User: The target is the lysozyme inhibitor LprI-like N-terminal domain-containing protein from Hoeflea.

Target sequence: MFRTYFLSLSIAGLLWGSPALADELPDCIDPQFQVEMTYCAGVDYEKADNELNALWPEVAAAAKERDEYVAEQAKSMGVPTTYEALLTAQRAWLKFRDAECEYQSYSFFGGTGQSMAGSLCLAQITRERIYQLRQAIDER

Starting minibinder: MRRGKASEEERAELMRLFFKFYKEMQEILEEFEAENPGNYSAIERLFRLLNSIIRRLLKIIMSL

Structure prediction before any mutation:
Amino acid sequence: MFRTYFLSLSIAGLLWGSPALADELPDCIDPQFQVEMTYCAGVDYEKADNELNALWPEVAAAAKERDEYVAEQAKSMGVPTTYEALLTAQRAWLKFRDAECEYQSYSFFGGTGQSMAGSLCLAQITRERIYQLRQAIDER
Amino acid sequence: MRRGKASEEERAELMRLFFKFYKEMQEILEEFEAENPGNYSAIERLFRLLNSIIRRLLKIIMSL
């Protein structure tokens, strides 16, 4: 979960030369400059990632509940339980998210928009996953 | 990129409009979800479509 922050924080390191600049970014309501937009894109990704982490206990609980019916047979067949399959899927998705957004940021490689594009991608893909997981829970 | 100072100012204004659109779109979709619980499949497809458009818009703006 923490590897993704390096894309945002690496660029933000150039912004830490002044406490006054940090004071000018906290609300992200109407950023006027690209450096502020880059910071706010990172904040947006953090919001989406926090929402995913907050959702996860409910997603995990639903899988474990299904395993009250599935786990004995799955174990006898030598295949994963529902929760094990979910965890494998989520780990693969995390690797995909980080790799895909790094790849997409290369459309702006070396430019002022590269970090912002990466952060927007991370936020967008994370929200898509949140809705996929919510749909899976709801269809139970 | 081939234009002078006025083009730079136009790009900055377009970037501000782009970022405002992105934020407002996210807020509208969150409100839509709250008003339509259980429609996550439709919301996910709409997010996917809008994300594709947003990526193209950003590329266009950054190439001006």

All structures and binding effects discussed here are predicted by computation, not measured in a laboratory.

What does the binder mutation R16->F do?

Model: It is predicted to bind worse than the starting design, our reference. Binder R16 lies against target Q32 and M37, and a phenyl ring may suit that partly polar spot less well. The variant has no reliable pose, so its new contacts are unknown.

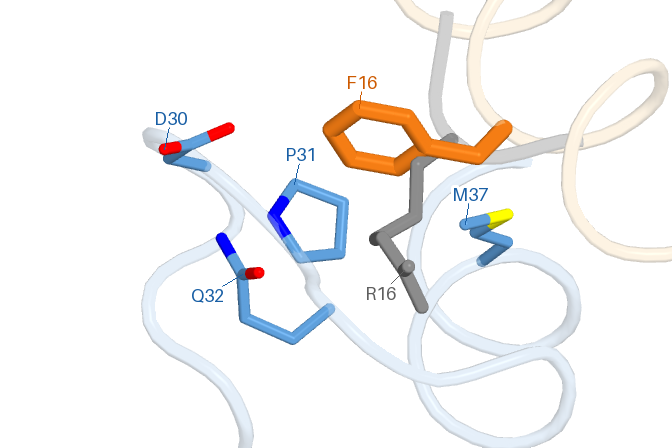
R16->F near target D30, P31, Q32 and M37, with the old side chain gray, the new one orange and target residues blue. These views use one predicted model apiece and draw its polar contacts as dashes; the text counts only contacts that most of the models share.

User: What about R16->Q/F47->E?

Model: The pair is predicted to be damaging. It shortens the side chain beside target Q32 and M37, and puts a charge where binder F47 meets target R127 and Y131. Either could matter, and the variant's placement is too uncertain to tell.

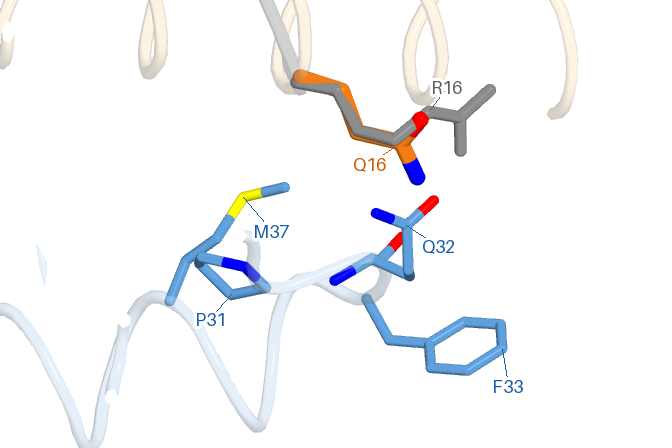
R16->Q, overlaid on the reference pose, near target Q32 and M37.

User: And F18->Y/K23->N?

Model: This variant is predicted to bind far worse, with no dependable pose. Binder F18 touches target L120, a greasy neighbor that may disfavor an added hydroxyl. Binder K23 hydrogen-bonds to the backbone of target C28 and I29, which asparagine may not reach.

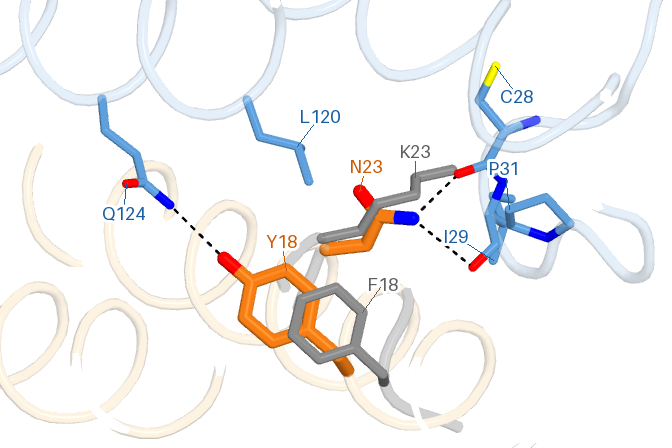
F18->Y/K23->N near target C28, I29 and L120.

User: How does E30->K/R55->N fare?

Model: It is predicted to be severely damaging, and its contacts cannot be assigned. Binder E30 forms a salt bridge with target K47, so lysine could bring repulsion, although target E51 is also close. Binder R55 only grazes target Q104 and Q124, but its replacement may contribute.

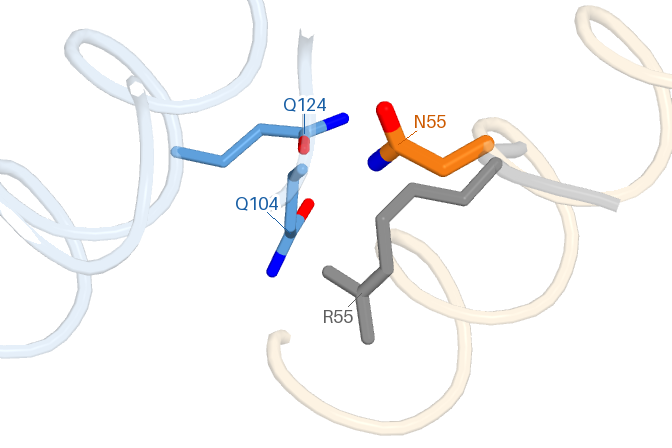
R55->N, overlaid on the reference pose, near target Q104 and Q124.

User: What happens with I54->Y/L58->E in the second helix?

Model: Binding is predicted to be worse, and the pose is uncertain. Binder L58 rests on target F108 and A117, where burying a carboxylate would probably be costly. Binder I54 hardly reaches target Q124, and tyrosine's separate effect is unknown.

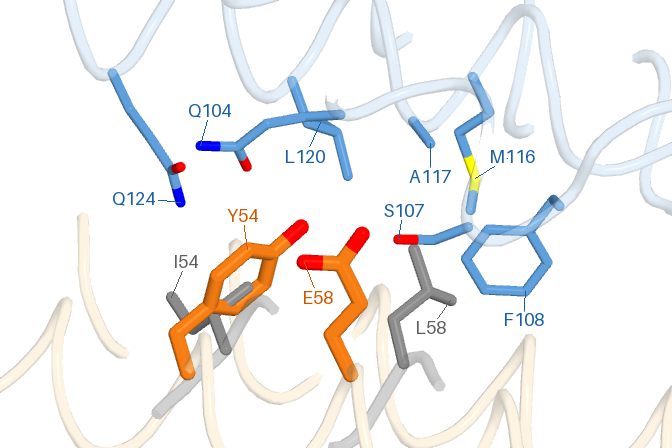
I54->Y/L58->E near target F108, A117 and Q124.

User: And L58->F?

Model: This mutation is predicted to be advantageous and gives the new reference. Phenylalanine keeps the contacts with target F108 and A117 and adds M116 and L120, suggesting that it fills this hydrophobic patch more completely. Binder F47 also picks up target Q124.

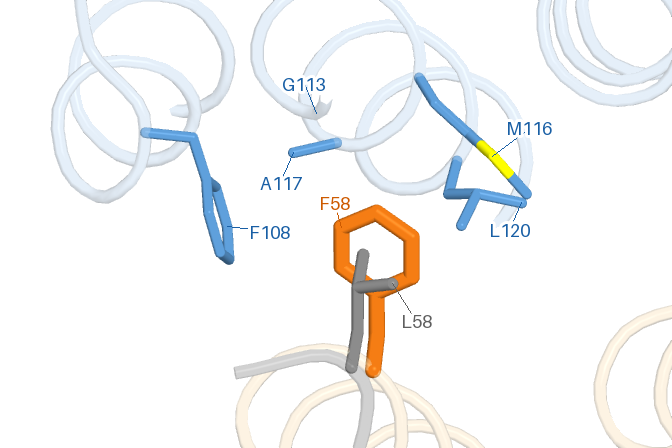
L58->F among target F108, M116, A117 and L120.

User: What does F18->Y/K59->A do on that background?

Model: It is predicted to bind far worse, without a trustworthy pose. Alanine removes most of binder K59, which leans on target F108. Both variants with tyrosine beside target L120 fare very poorly, which casts suspicion on F18->Y without isolating it.

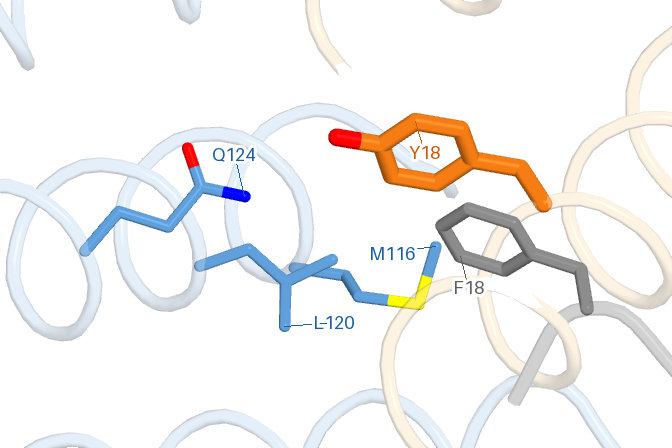
F18->Y near target M116, L120 and Q124.

User: How about N51->Y/F58->L?

Model: The combination is predicted to be damaging. Binder L58 holds only target F108, giving up M116, A117 and L120, a likely cost given the earlier comparison. Binder Y51 still touches target Q124 but lacks asparagine's hydrogen bonds to Q124 and E128. Binder K23 also loses its bond to target C28.

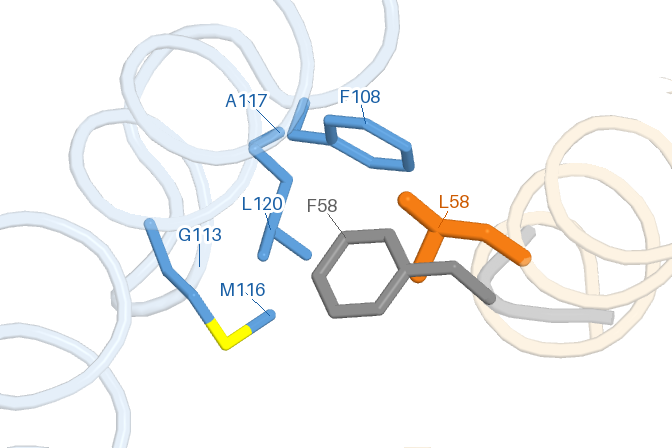
F58->L among target F108, M116, A117 and L120.

User: And E33->M/R55->Y?

Model: This variant is predicted to bind worse. Binder M33 stays against target Y131 without glutamate's salt bridge to R134, while binder Y55 makes fuller contact with target Q104. The hydrogen bond from binder N51 to target E128 disappears too. Which change matters most is unresolved.

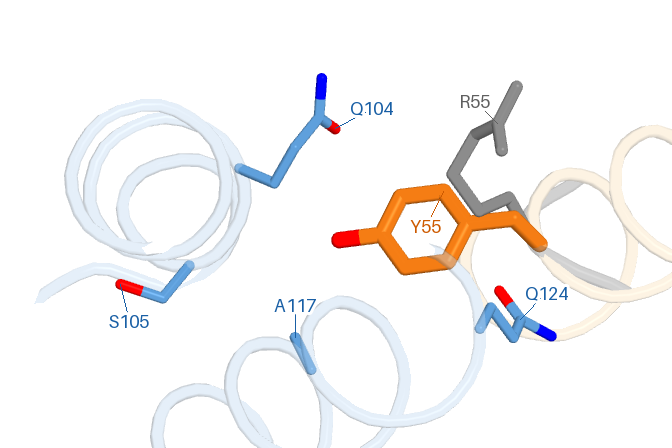
R55->Y near target Q104 and Q124.

User: What about E33->K/F58->M?

Model: Together they are predicted to be highly damaging, leaving no credible pose. Lysine puts a positive charge near target R134, and methionine replaces the ring lying on target F108, M116, A117 and L120. Repulsion and poorer filling are both plausible.

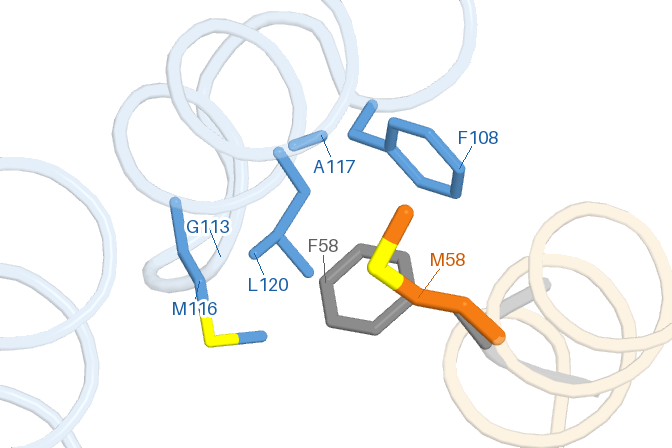
F58->M among target F108, M116, A117 and L120.

User: What does Y22->W do in the first helix?

Model: It is predicted to bind worse. Like tyrosine, tryptophan hydrogen-bonds to target D44 and touches D44 and L120. It even adds target Q124, while binder Q26 gains a hydrogen bond to target R127. The contacts do not explain the decline.

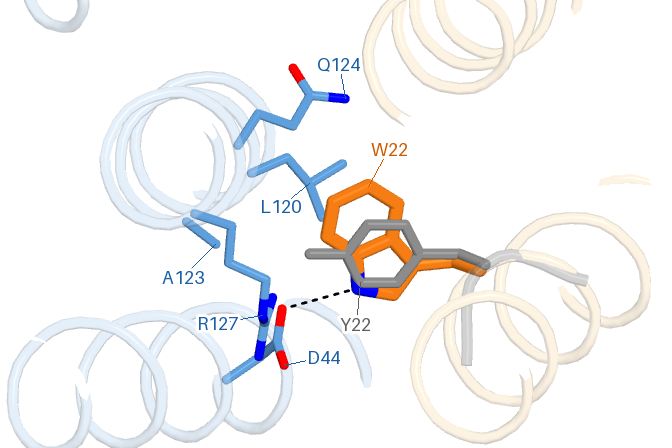
Y22->W near target D44, L120, Q124 and R127.

User: And R48->Y?

Model: This mutation is predicted to be damaging. Both side chains lie against target E128, but tyrosine offers that acid no positive charge, and binder N51 loses its hydrogen bond to it. Poorer polar pairing may be the reason.

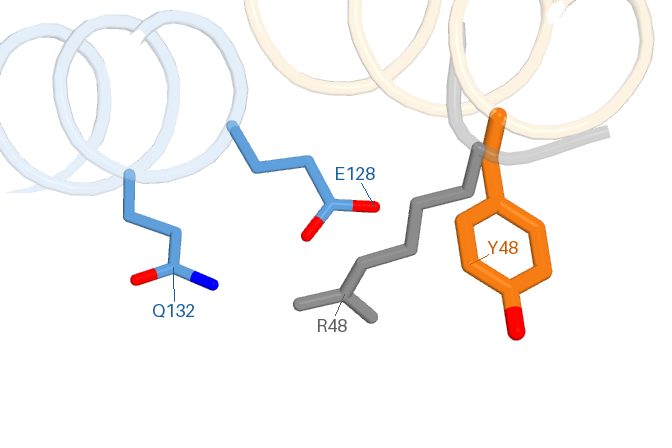
R48->Y near target E128 and Q132.

User: How does F19->W/E33->I fare?

Model: It is predicted to bind better, and both mutations enter the reference. Binder W19 retains target P31, M37, C40 and M116 and adds A41. Binder I33 keeps target Y131 but gives up the R134 salt bridge. Fuller nonpolar packing may explain the gain, though neither mutation is isolated.

Elsewhere, binder F18 reaches target M116, and binder K23 trades its bond to target C28 for a salt bridge with D44. Binder Y40 exchanges target R134 for E139, and binder E30 loses its bridge to target K47.

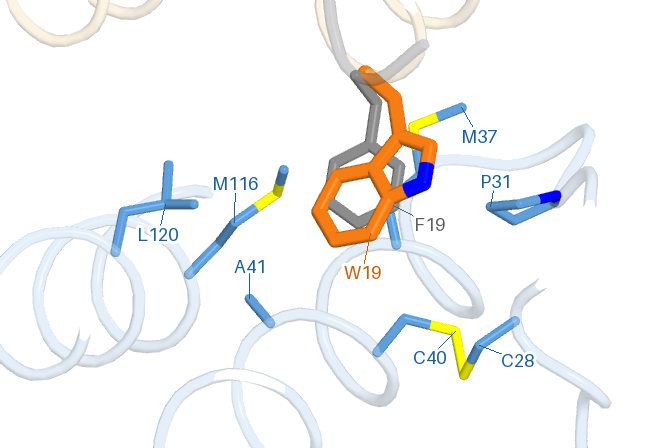
F19->W among target P31, M37, C40, A41 and M116.

User: What about Y22->K/K59->V?

Model: Binding is predicted to be worse. Binder K22 keeps target L120 and replaces tyrosine's hydrogen bond to D44 with a salt bridge, but binder K23 loses its own bridge there, so the lysines may compete. Binder V59 still touches target F108, while binder F18 loses target M116.

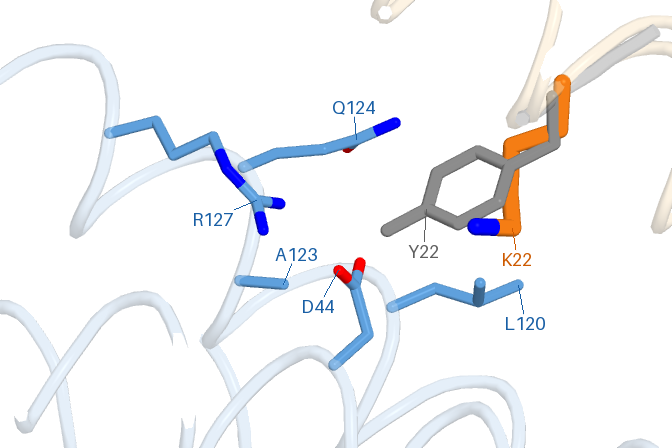
Y22->K near target D44 and L120.

User: And N51->Y alone?

Model: It is predicted to be tolerated, with little change, and the reference keeps N51. Tyrosine loses the hydrogen bond to target Q124 but remains against it. That bond seems dispensable, which points toward F58->L as the liability in the earlier pair, although the background differs.

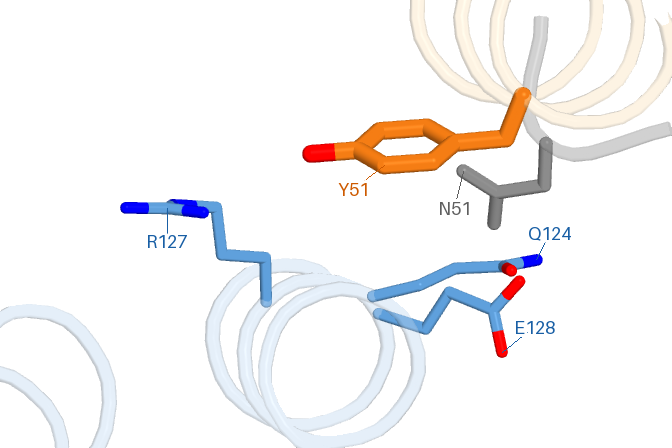
N51->Y near target Q124, R127 and E128.

User: What does W19->E do?

Model: It is predicted to bind far worse, and no reliable pose emerges. Tryptophan covers target P31, M37, C40, A41 and M116. Glutamate is smaller and charged, so it would probably leave this nonpolar surface underfilled while paying to shed water.

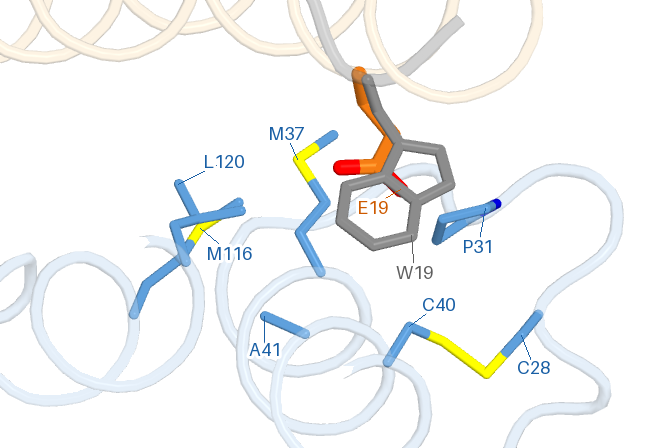
W19->E among target P31, M37, C40, A41 and M116.

User: How about E44->G?

Model: The mutation is predicted to be roughly neutral and is not carried forward. Binder E44 has no consistent partner in the reference, and glycine merely brushes target Y131. Binder Y40 gains hydrogen bonds to target Y131 and D138, while binder F58 loses target G113, changes that may offset each other.

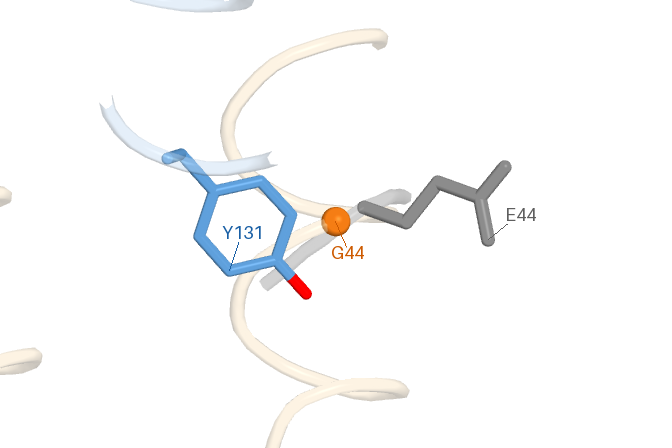
E44->G near target Y131.

User: And Y40->M/F47->E?

Model: This pair is predicted to be severely damaging, with no clear placement on the target. In the reference, binder Y40 touches target Q135 and E139, and binder F47 touches target R127, E128 and Y131. Glutamate might be repelled by E128, but neither variant containing F47->E isolates it.

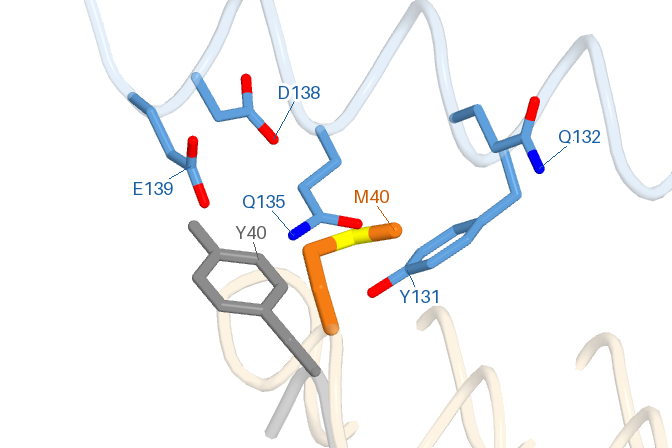
Y40->M, overlaid on the reference pose, near target Q135, D138 and E139.

User: What about Y40->H/F47->S?

Model: This variant is predicted to bind better and becomes the reference. Binder H40 keeps target Q135 and exchanges E139 for D138, to which it hydrogen-bonds. Binder S47 retains only target Y131. Binder E30 regains its bridge to target K47, though near the like-charged E51, and binder N51 loses its bond to target Q124.

Neither mutation can take sole credit. Still, a ring at binder position 47 appears unnecessary here, so any trouble with glutamate more likely comes from its charge.

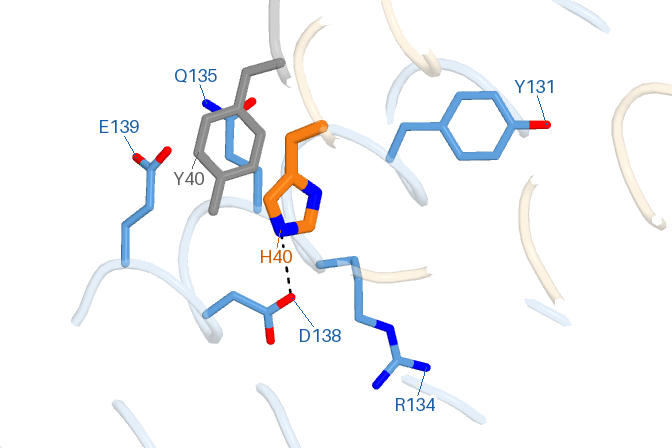
Y40->H near target Q135, D138 and E139.

User: Which design is best overall?

Model: The one carrying F19->W/E33->I/Y40->H/F47->S/L58->F is predicted to bind far better than the start, with a confidently modelled interface.

Its sequence: MRRGKASEEERAELMRLFWKFYKEMQEILEEFIAENPGNHSAIERLSRLLNSIIRRLFKIIMSL

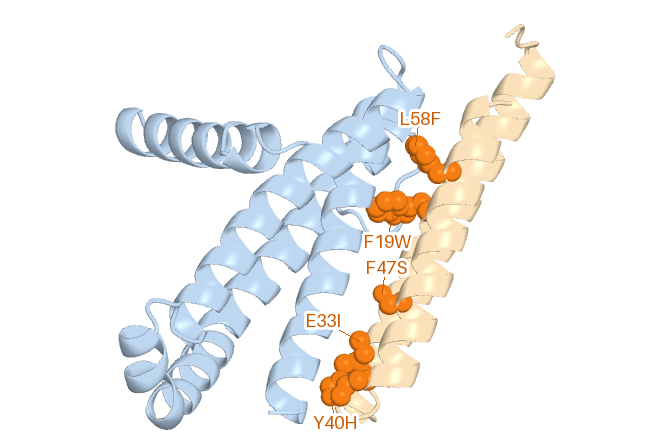
The final complex, with the target pale blue, the binder pale orange and side chains that differ from the start as orange spheres.

User: What does this target want from a binder?

Model: The predictions favor large aromatics on two nonpolar patches: binder W19 against target P31, M37, C40, A41 and M116, and binder F58 against target F108, G113, M116, A117 and L120. Single mutations support the importance of both positions. Binder M15, F18 and M62 extend this packing.

Around that core, they favor keeping binder R16 by target Q32, binder Y22 and K23 at target D44, and arginine at binder position 48. Paired mutations, which are weaker evidence, support binder E30 by target K47, a hydrogen-bonding H40 at target D138, and a nonpolar I33 and small, neutral S47 against target Y131. Binder positions 44 and 51 appear more permissive.

The predictions argue against glutamate at binder position 19, phenylalanine at 16, tryptophan at 22 and tyrosine at 48. Less certainly, they disfavor glutamate at 47 or 58, lysine at 22, 30 or 33, and tyrosine at 18.